# Side-chain swaps in a minibinder against an ASCH domain protein

The target was an ASCH domain-containing protein from the Patescibacteria group. Its site comprised two short helical stretches and the adjoining loops, where acidic side chains lay beside nonpolar ones. The binder was a helical miniprotein of 77 residues. Every structure and binding effect described here was computed, not measured.

Target sequence: MKTLKFDEKFVGPILAGEKTNTWRLFDEKNLKTGDEIEFINKQTGETFAKAKLTDVFEKPFKDLTPEDFEGHEKFPSEKEMFETYSKYYGKQVSSQTPVKIIHFKLL

Starting binder sequence: GAAPITDAEIDRIVGRQRGPYRHYIYLILKQIQRLAARRLRRGRRRIARRLRRAARRLWRYLPEDPEVRALIARVLG

Backbone model:
Amino acid sequence: MKTLKFDEKFVGPILAGEKTNTWRLFDEKNLKTGDEIEFINKQTGETFAKAKLTDVFEKPFKDLTPEDFEGHEKFPSEKEMFETYSKYYGKQVSSQTPVKIIHFKLL
Amino acid sequence: GAAPITDAEIDRIVGRQRGPYRHYIYLILKQIQRLAARRLRRGRRRIARRLRRAARRLWRYLPEDPEVRALIARVLG
Repeated sequence: MKTLKFDEKFVGPILAGEKTNTWRLFDEKNLKTGDEIEFINKQTGETFAKAKLTDVFEKPFKDLTPEDFEGHEKFPSEKEMFETYSKYYGKQVSSQTPVKIIHFKLL
Repeated sequence: GAAPITDAEIDRIVGRQRGPYRHYIYLILKQIQRLAARRLRRGRRRIARRLRRAARRLWRYLPEDPEVRALIARVLG
């Protein structure tokens, strides 16, 4: 079964139904709509949920719309958004960088 | 015909914001600006529905901003 790892700080929001959308950059997983995924706490290694992917698509950051932020954390600025993902991946992130947008529903 | 939403209006509203939603508020305002500018005869019902949805998003974050209230009234009127 395919897995997605989340920083521990997102475990609570996911379980509460507040976070229903995750973004992945530089992602090599072949994730598709309809896939059932185990969610892993990155800090503990433990599975904390199972989810079904309800929509999976990709676009550059410059094409993000308000709809793409539904169920996702927001940012104070574009600069801070790019810096957040640059730190996560150790790579430069810009308006041209592709973002894989993954909507999910807990099982 | 309502007057176009200007970049100056958007910058003023966004410039008053602090905290984690400022960028998202900017995106919503730009979406409203684009939809209002593209109000076409054939797509009028679809555009009106999208404008109402965008306005509702904006209202959730800025319900008491008088400039936002005036802007919403202008684009939905």

In the starting model, the binder's second helix lay across the site. Its Tyr24, Leu27, Ile28 and Gln31 gathered around target Pro66, with Tyr24 and Leu27 also reaching Phe69. Binder His23 rested against target Ser77, Glu78 and Met81. From the third helix, Arg57 formed salt bridges with target Glu67 and Glu70. Each round modified the current lead, initially this design, and was compared with it.

## 1. H23F/Q31E/R57M

The H23F/Q31E/R57M variant was predicted to bind more loosely than the current lead. Binder Phe23 kept the histidine's packing, while its backbone hydrogen bond moved from target Phe75 to Pro76. Glu31 lost the hydrogen bond to target Glu67, and Met57 could not form the arginine's salt bridges. Binder Pro20 and Arg22 also lost contacts. New bonds from binder Arg53 to Glu67 and from Tyr24 to the Pro66 backbone apparently did not compensate.

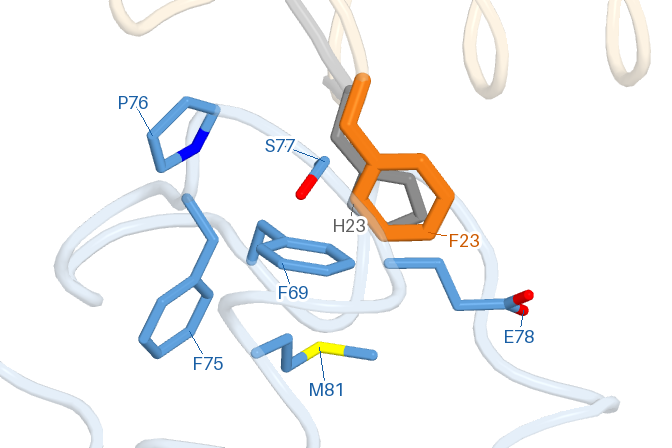
H23F near target Phe75, Pro76, Ser77, Glu78 and Met81, with the old side chain gray, the new one orange and target residues blue. Only one of the repeated predictions is pictured each time, with dashes for its possible hydrogen bonds; some don't hold up in repeat predictions, and the text doesn't count them.

## 2. P20V/Q31L/R53K

Given P20V/Q31L/R53K, the binder was expected to fall far short of the current lead, and no reliable complex emerged. Binder Pro20 had made a backbone hydrogen bond with target Phe75, and its rigid ring may have shaped that loop. Leucine could not reproduce Gln31's hydrogen bond to target Glu67. Binder Arg53 had lacked a stable contact.

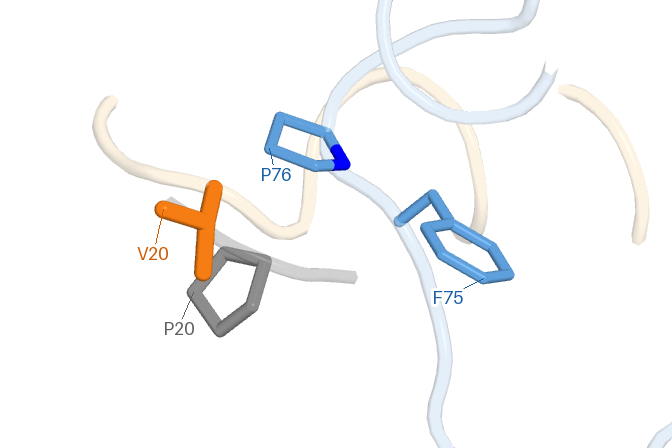
P20V near target Phe75 and Pro76, overlaid on the earlier pose.

## 3. H23F/Q31E

The computed effect of H23F/Q31E on binding was unfavorable. Binder Phe23 gained packing against target Phe69 but lacked the backbone bond to Phe75, and Arg57 left Pro66. Glu31 placed a negative charge beside target Glu67, where glutamine had made a hydrogen bond. This repulsion was a plausible cause of the decline.

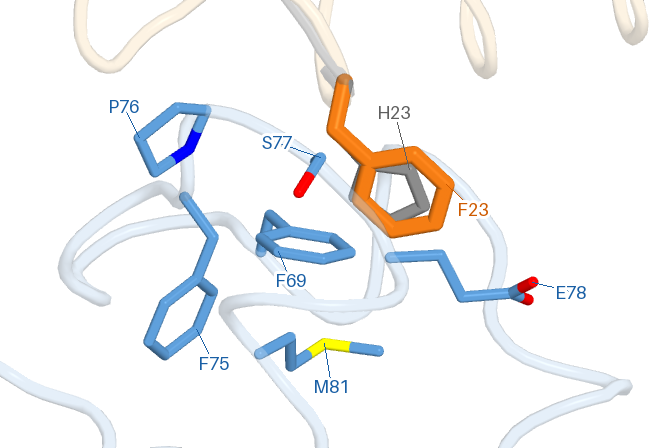
H23F beside target Phe69, Ser77, Glu78 and Met81.

## 4. P20L/Y24I/Q31F

With P20L/Y24I/Q31F, predicted affinity fell sharply, and the binder had no dependable placement. Its Tyr24 had spanned target Pro66, Phe69 and Lys74, a surface that the shorter, branched isoleucine might not cover. The loop proline and the hydrogen-bonding amide of Gln31 were removed too, so the causes could not be separated.

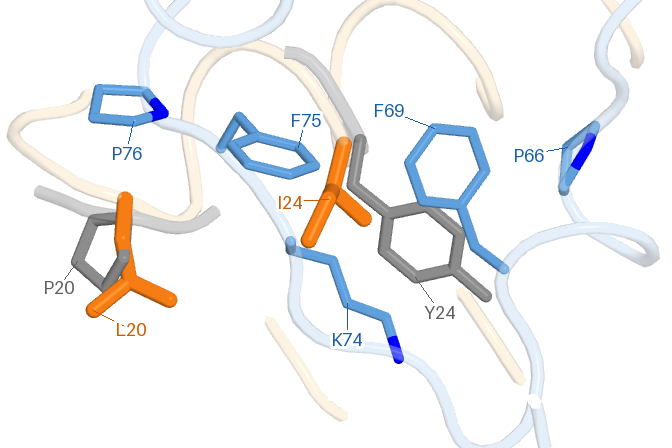
Y24I and P20L near target Pro66, Phe69, Lys74 and Phe75, superimposed on the earlier pose.

## 5. Y24G/L27M

Adding Y24G/L27M made modelled binding much weaker and left the complex unresolved. Both original binder residues had packed against target Pro66 and Phe69. Glycine removed the aromatic ring and tends to destabilize helices, while methionine is more flexible than leucine. Together they probably undermined the nonpolar center of the interface.

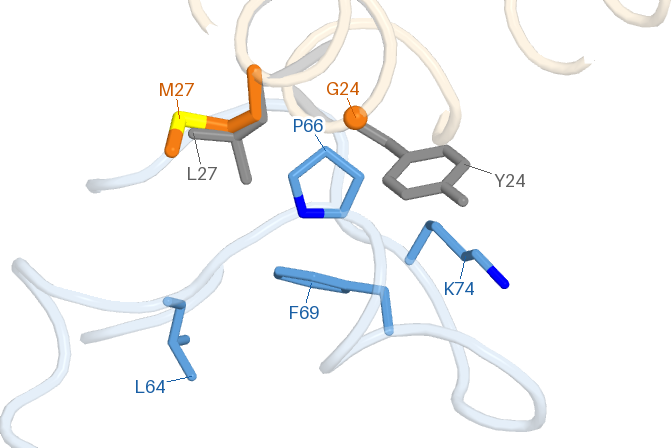
Y24G and L27M near target Pro66, Phe69 and Lys74, overlaid on the earlier pose.

## 6. Y21W/Y24L

The Y21W/Y24L variant, according to the prediction, might well bind far less tightly than the current lead. No credible arrangement was found. Both binder tyrosines had lain against target Lys74. Leucine kept position 24 hydrophobic but lacked a flat ring and a hydroxyl, although the bulk of Trp21 could also have contributed.

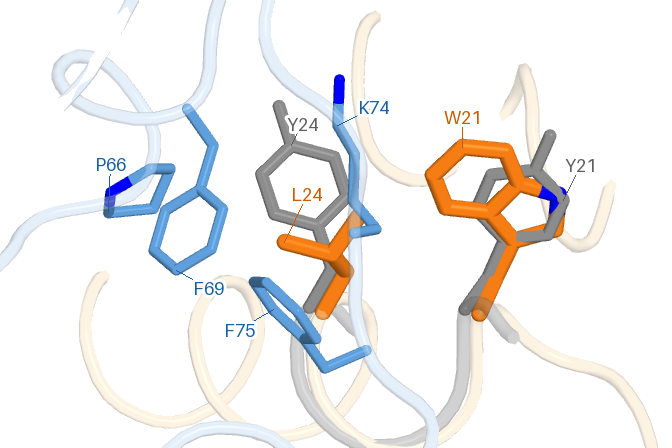
Y24L and Y21W near target Pro66, Phe69 and Lys74, placed on the earlier pose.

## 7. G19D/L27E

Binding of G19D/L27E was predicted to be far looser, with no settled position on the target. Binder Gly19 had only grazed target Pro76, whereas Leu27 had covered Pro66 and Phe69. Burying a carboxylate against those nonpolar rings would be costly, and both swaps brought negative charge toward an acidic site.

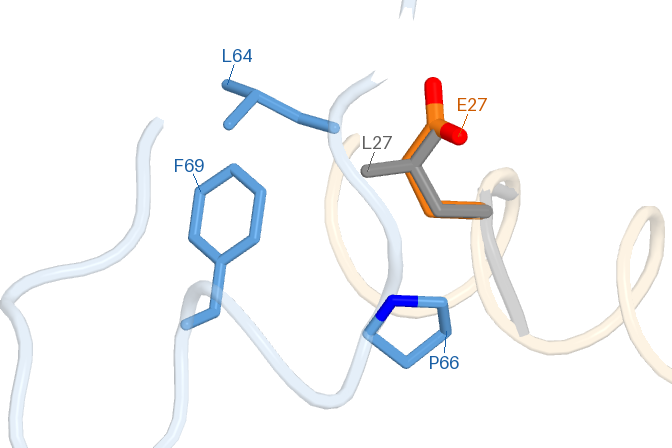
L27E near target Leu64, Pro66 and Phe69, overlaid on the earlier pose.

## 8. H23Y/Q31Y

H23Y/Q31Y was expected to bind far less well than the current lead, and its placement was uncertain. Large phenolic rings replaced binder His23, which had touched target Ser77, Glu78 and Met81, and Gln31, which had bonded to Glu67. This round could not show which site tolerated tyrosine poorly.

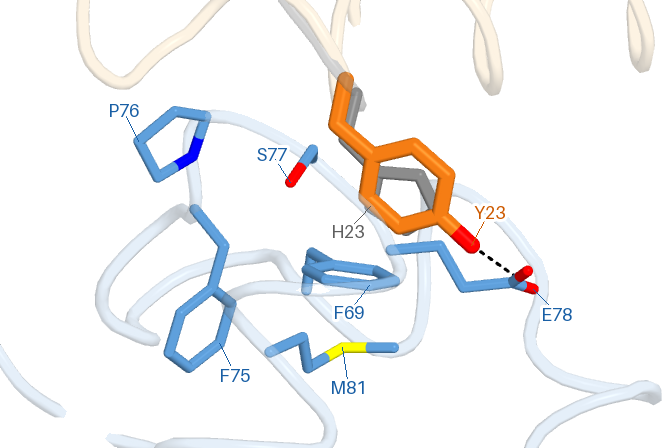
H23Y near target Phe69, Ser77, Glu78 and Met81.

## 9. E9D/H23F/R44S

The predicted effect of E9D/H23F/R44S was favorable, and the variant became the current lead. Binder Phe23 lacked the histidine's backbone bond to target Phe75 but added Phe69 to its packing against Ser77, Glu78 and Met81. A nonpolar ring plausibly suited the phenylalanine and methionine there. Binder positions 9 and 44 had no stable target contact before or after, though indirect effects remained possible. The contrast with round 3 suggested that Q31E had been the liability there.

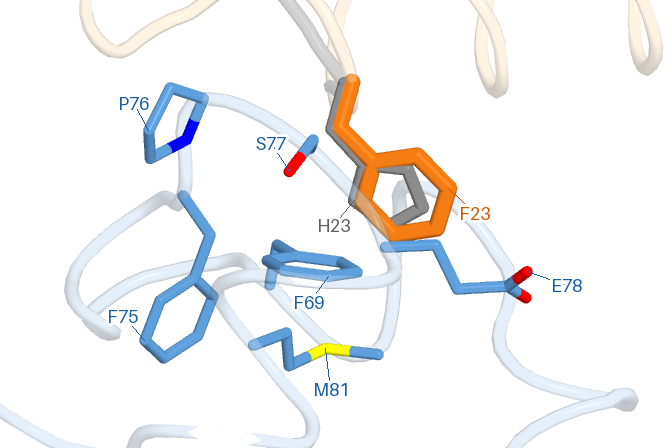
H23F among target Phe69, Ser77, Glu78 and Met81.

## 10. L27E/R57G

With L27E/R57G, computed affinity dropped steeply and no trustworthy complex remained. Glutamate again replaced the binder leucine that covered target Pro66 and Phe69. Glycine removed Arg57's packing on Pro66 and its salt bridges to Glu67 and Glu70, and may have loosened the third helix.

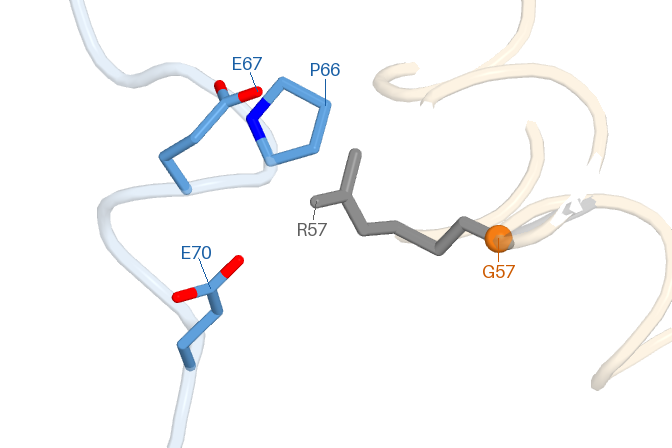
R57G near target Pro66, Glu67 and Glu70, superimposed on the earlier pose.

## 11. F23H/R57M

Introducing F23H/R57M weakened predicted binding greatly. Binder His23 touched target Ser77 and Glu78 but lost Phe69 and Met81, and Leu27 slipped off Pro66. Met57 lay against Pro66, Glu67 and Glu70 without pairing their charges where the arginine had. Binder Arg53 gained a salt bridge to Glu70 and Tyr24 a hydrogen bond to the Pro66 backbone, but these seemed insufficient to offset the losses.

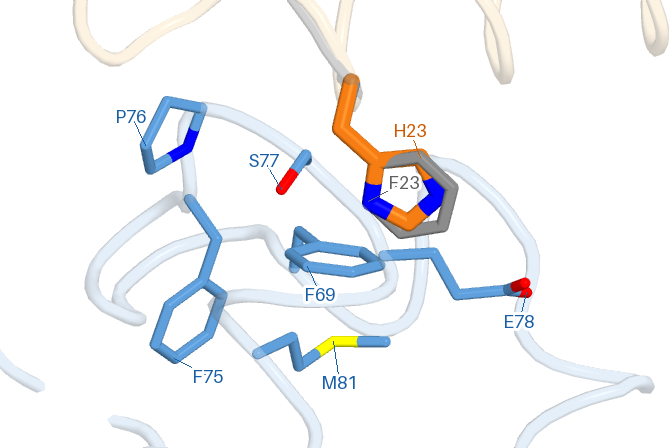
F23H near target Phe69, Ser77, Glu78 and Met81.

## 12. F23Y/L27I/R57L

The F23Y/L27I/R57L variant was modelled as binding about as tightly as the current lead, which was retained. Binder Tyr23 preserved the phenylalanine's packing and added a hydrogen bond to target Glu78. Ile27 held Pro66 and Phe69 and also reached Thr65, while Tyr24 bonded to the Pro66 backbone. Leu57 lost the salt bridges and scarcely met Pro66. The gains may have balanced this loss, and Arg57 was evidently replaceable in this combination.

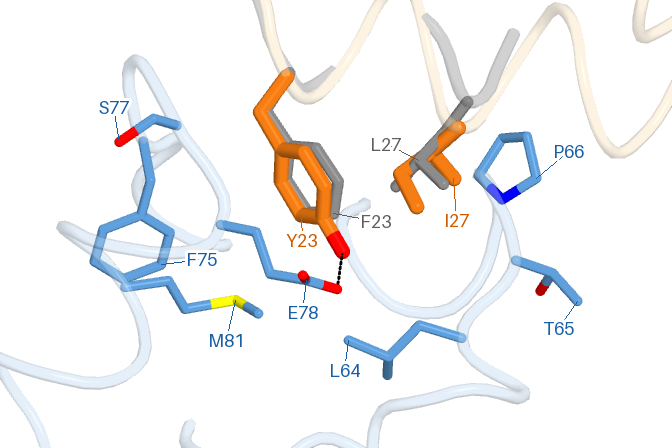
F23Y and L27I near target Thr65, Pro66, Glu78 and Met81.

## 13. L27Q/Q31R

L27Q/Q31R was likely a much looser binder in the prediction, which gave no reliable docking. Glutamine put a polar amide where binder Leu27 had met target Pro66 and Phe69. Arg31 might in principle have paired with target Glu67, but any such benefit did not rescue the combination.

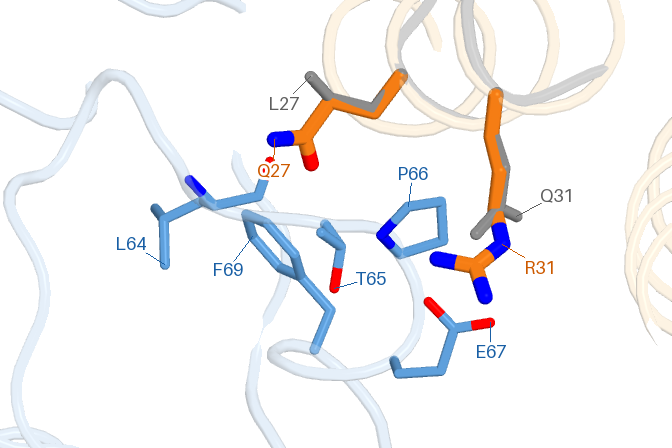
L27Q and Q31R near target Pro66, Glu67 and Phe69, overlaid on the earlier pose.

## 14. F23S/Y24W

Given F23S/Y24W, binding was expected to fall far below that of the current lead, and the pose became uncertain. Serine was probably too small to replace binder Phe23 against target Phe69 and Met81. Tryptophan kept position 24 aromatic, but may not have fitted the space among target Pro66, Phe69 and Lys74.

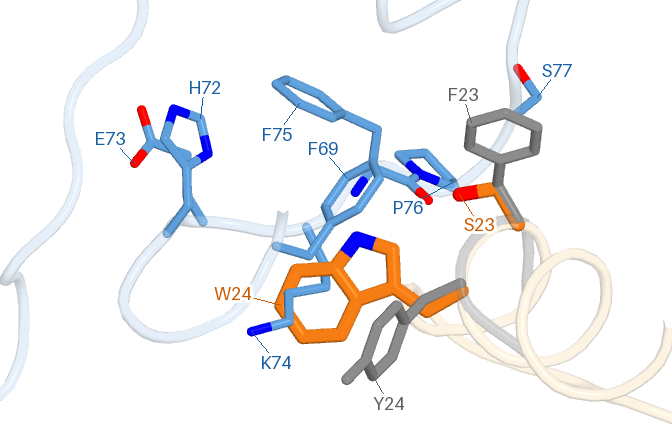
Y24W and F23S near target Phe69, Lys74, Phe75 and Ser77, placed on the earlier pose.

## 15. Q31Y/V68A

The computed effect of Q31Y/V68A was strongly unfavorable. Binder Tyr31 packed against target Thr65 and Pro66 but lost the hydrogen bond to Glu67. Although Tyr24 gained a bond to the Pro66 backbone, Pro20 lost its bond to Phe75 and Phe23 left Phe69, suggesting that the helix had shifted. Binder position 68 had no stable target contact in either form, but alanine could have altered the binder's own packing.

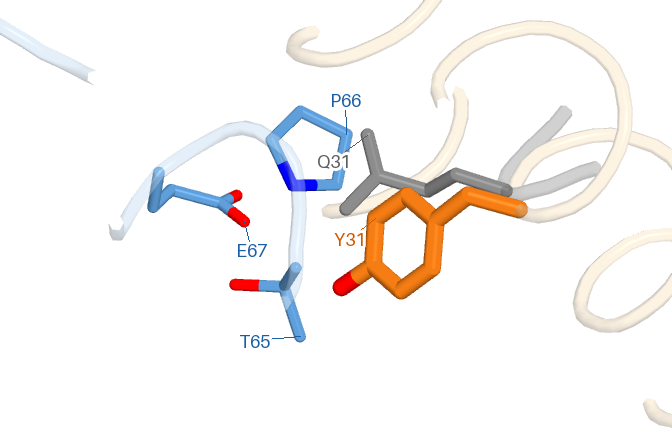
Q31Y beside target Thr65, Pro66 and Glu67.

## 16. Y24H/L27F/I28Y

With Y24H/L27F/I28Y, predicted affinity fell markedly, and no convincing complex formed. All the original binder residues had packed around target Pro66. Histidine offered a smaller, more polar ring than Tyr24, while the aromatic replacements at 27 and 28 may have crowded a surface fitted by compact aliphatic side chains.

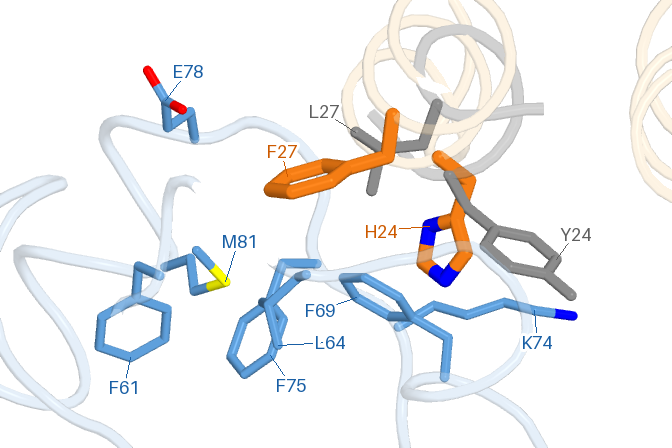
Y24H and L27F near target Leu64, Phe69, Lys74 and Phe75.

## 17. R22V/F23H

Adding R22V/F23H made modelled binding much weaker and left the binder without a clear pose. Its Arg22 had hydrogen-bonded to the backbone of target Pro76. Valine has no polar side chain and favors helices less, while histidine probably gave up some of Phe23's nonpolar packing, as in round 11.

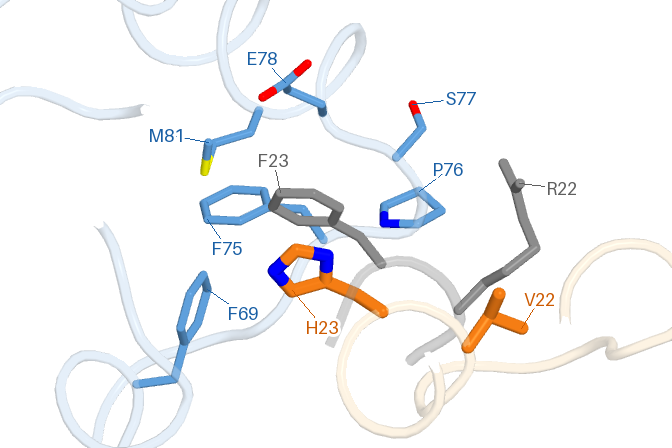
F23H and R22V near target Phe69, Pro76 and Met81, overlaid on the earlier pose.

## 18. A3R/Y21N

The A3R/Y21N variant, by prediction, might well bind more tightly than the current lead, and it took that place. Binder Tyr21 had packed against target Lys74, whereas Asn21 only brushed Lys74 and Phe75. Position 3 had no stable target contact before or after. The contacts therefore did not explain the gain.

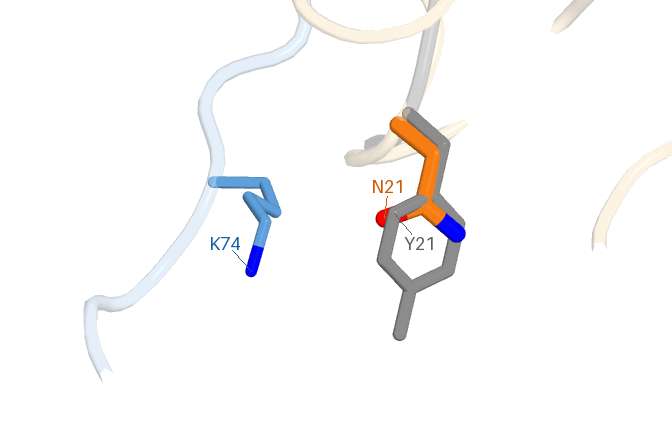
Y21N beside target Lys74.

## 19. Q31W/Y61V

Q31W/Y61V was predicted to bind more loosely than the current lead. Binder Trp31 packed against target Thr65 and Pro66 but, like Tyr31, lost the hydrogen bond to Glu67. Leu27 also left Pro66, and Arg57 lost its salt bridge to Glu67, consistent with a bulky ring displacing its neighbors. Val61 gave up the binder tyrosine's marginal contact with target Lys74.

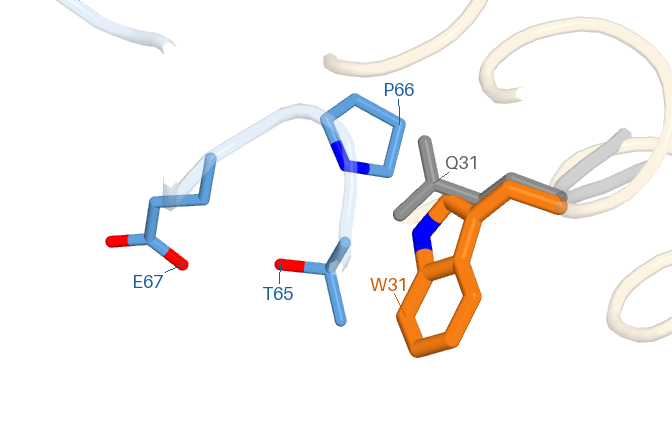
Q31W beside target Thr65, Pro66 and Glu67.

## Final design and requirements of the site

The best design came from round 18 and carried A3R/E9D/Y21N/H23F/R44S. It was predicted to bind better than the starting design, with a confidently modelled interface.

Final binder sequence: GARPITDADIDRIVGRQRGPNRFYIYLILKQIQRLAARRLRRGSRRIARRLRRAARRLWRYLPEDPEVRALIARVLG

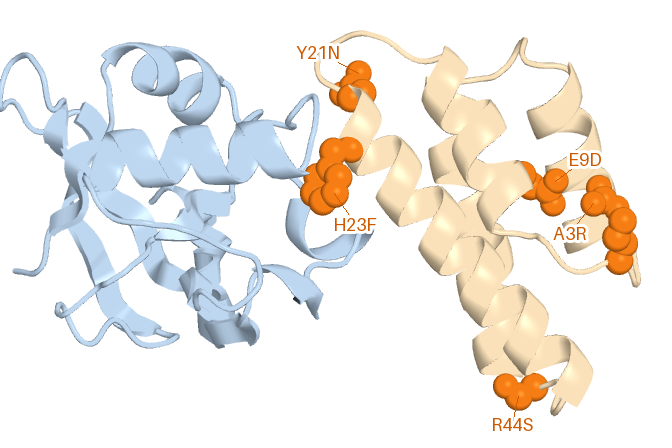
The final complex, with the target pale blue, the binder pale orange and side chains that differ from the start as orange spheres.

The predictions favored a nonpolar helical face over target Pro66 and Phe69. At binder position 23, they favored phenylalanine reaching target Phe69 and Met81, with tyrosine tolerated in one combination. They favored tyrosine at 24, leucine or possibly isoleucine at 27, and the original isoleucine at 28. Every variant that replaced Tyr24 lost its pose, although each also carried other swaps.

Around this core, the predictions favored polar partners for the target's acids and backbone. Binder Gln31 bonded to Glu67, and every variant replacing it fared worse. Arg57 paired with Glu67 and Glu70, though it was dispensable in one combination. Pro20 and Arg22 held the target backbone at Phe75 and Pro76, while position 21 did not need a ring. The changes to avoid, as far as these combined swaps showed, were polar or charged side chains at 27, acidic or bulky ones at 31, and loss of the aromatic packing at 23 and 24.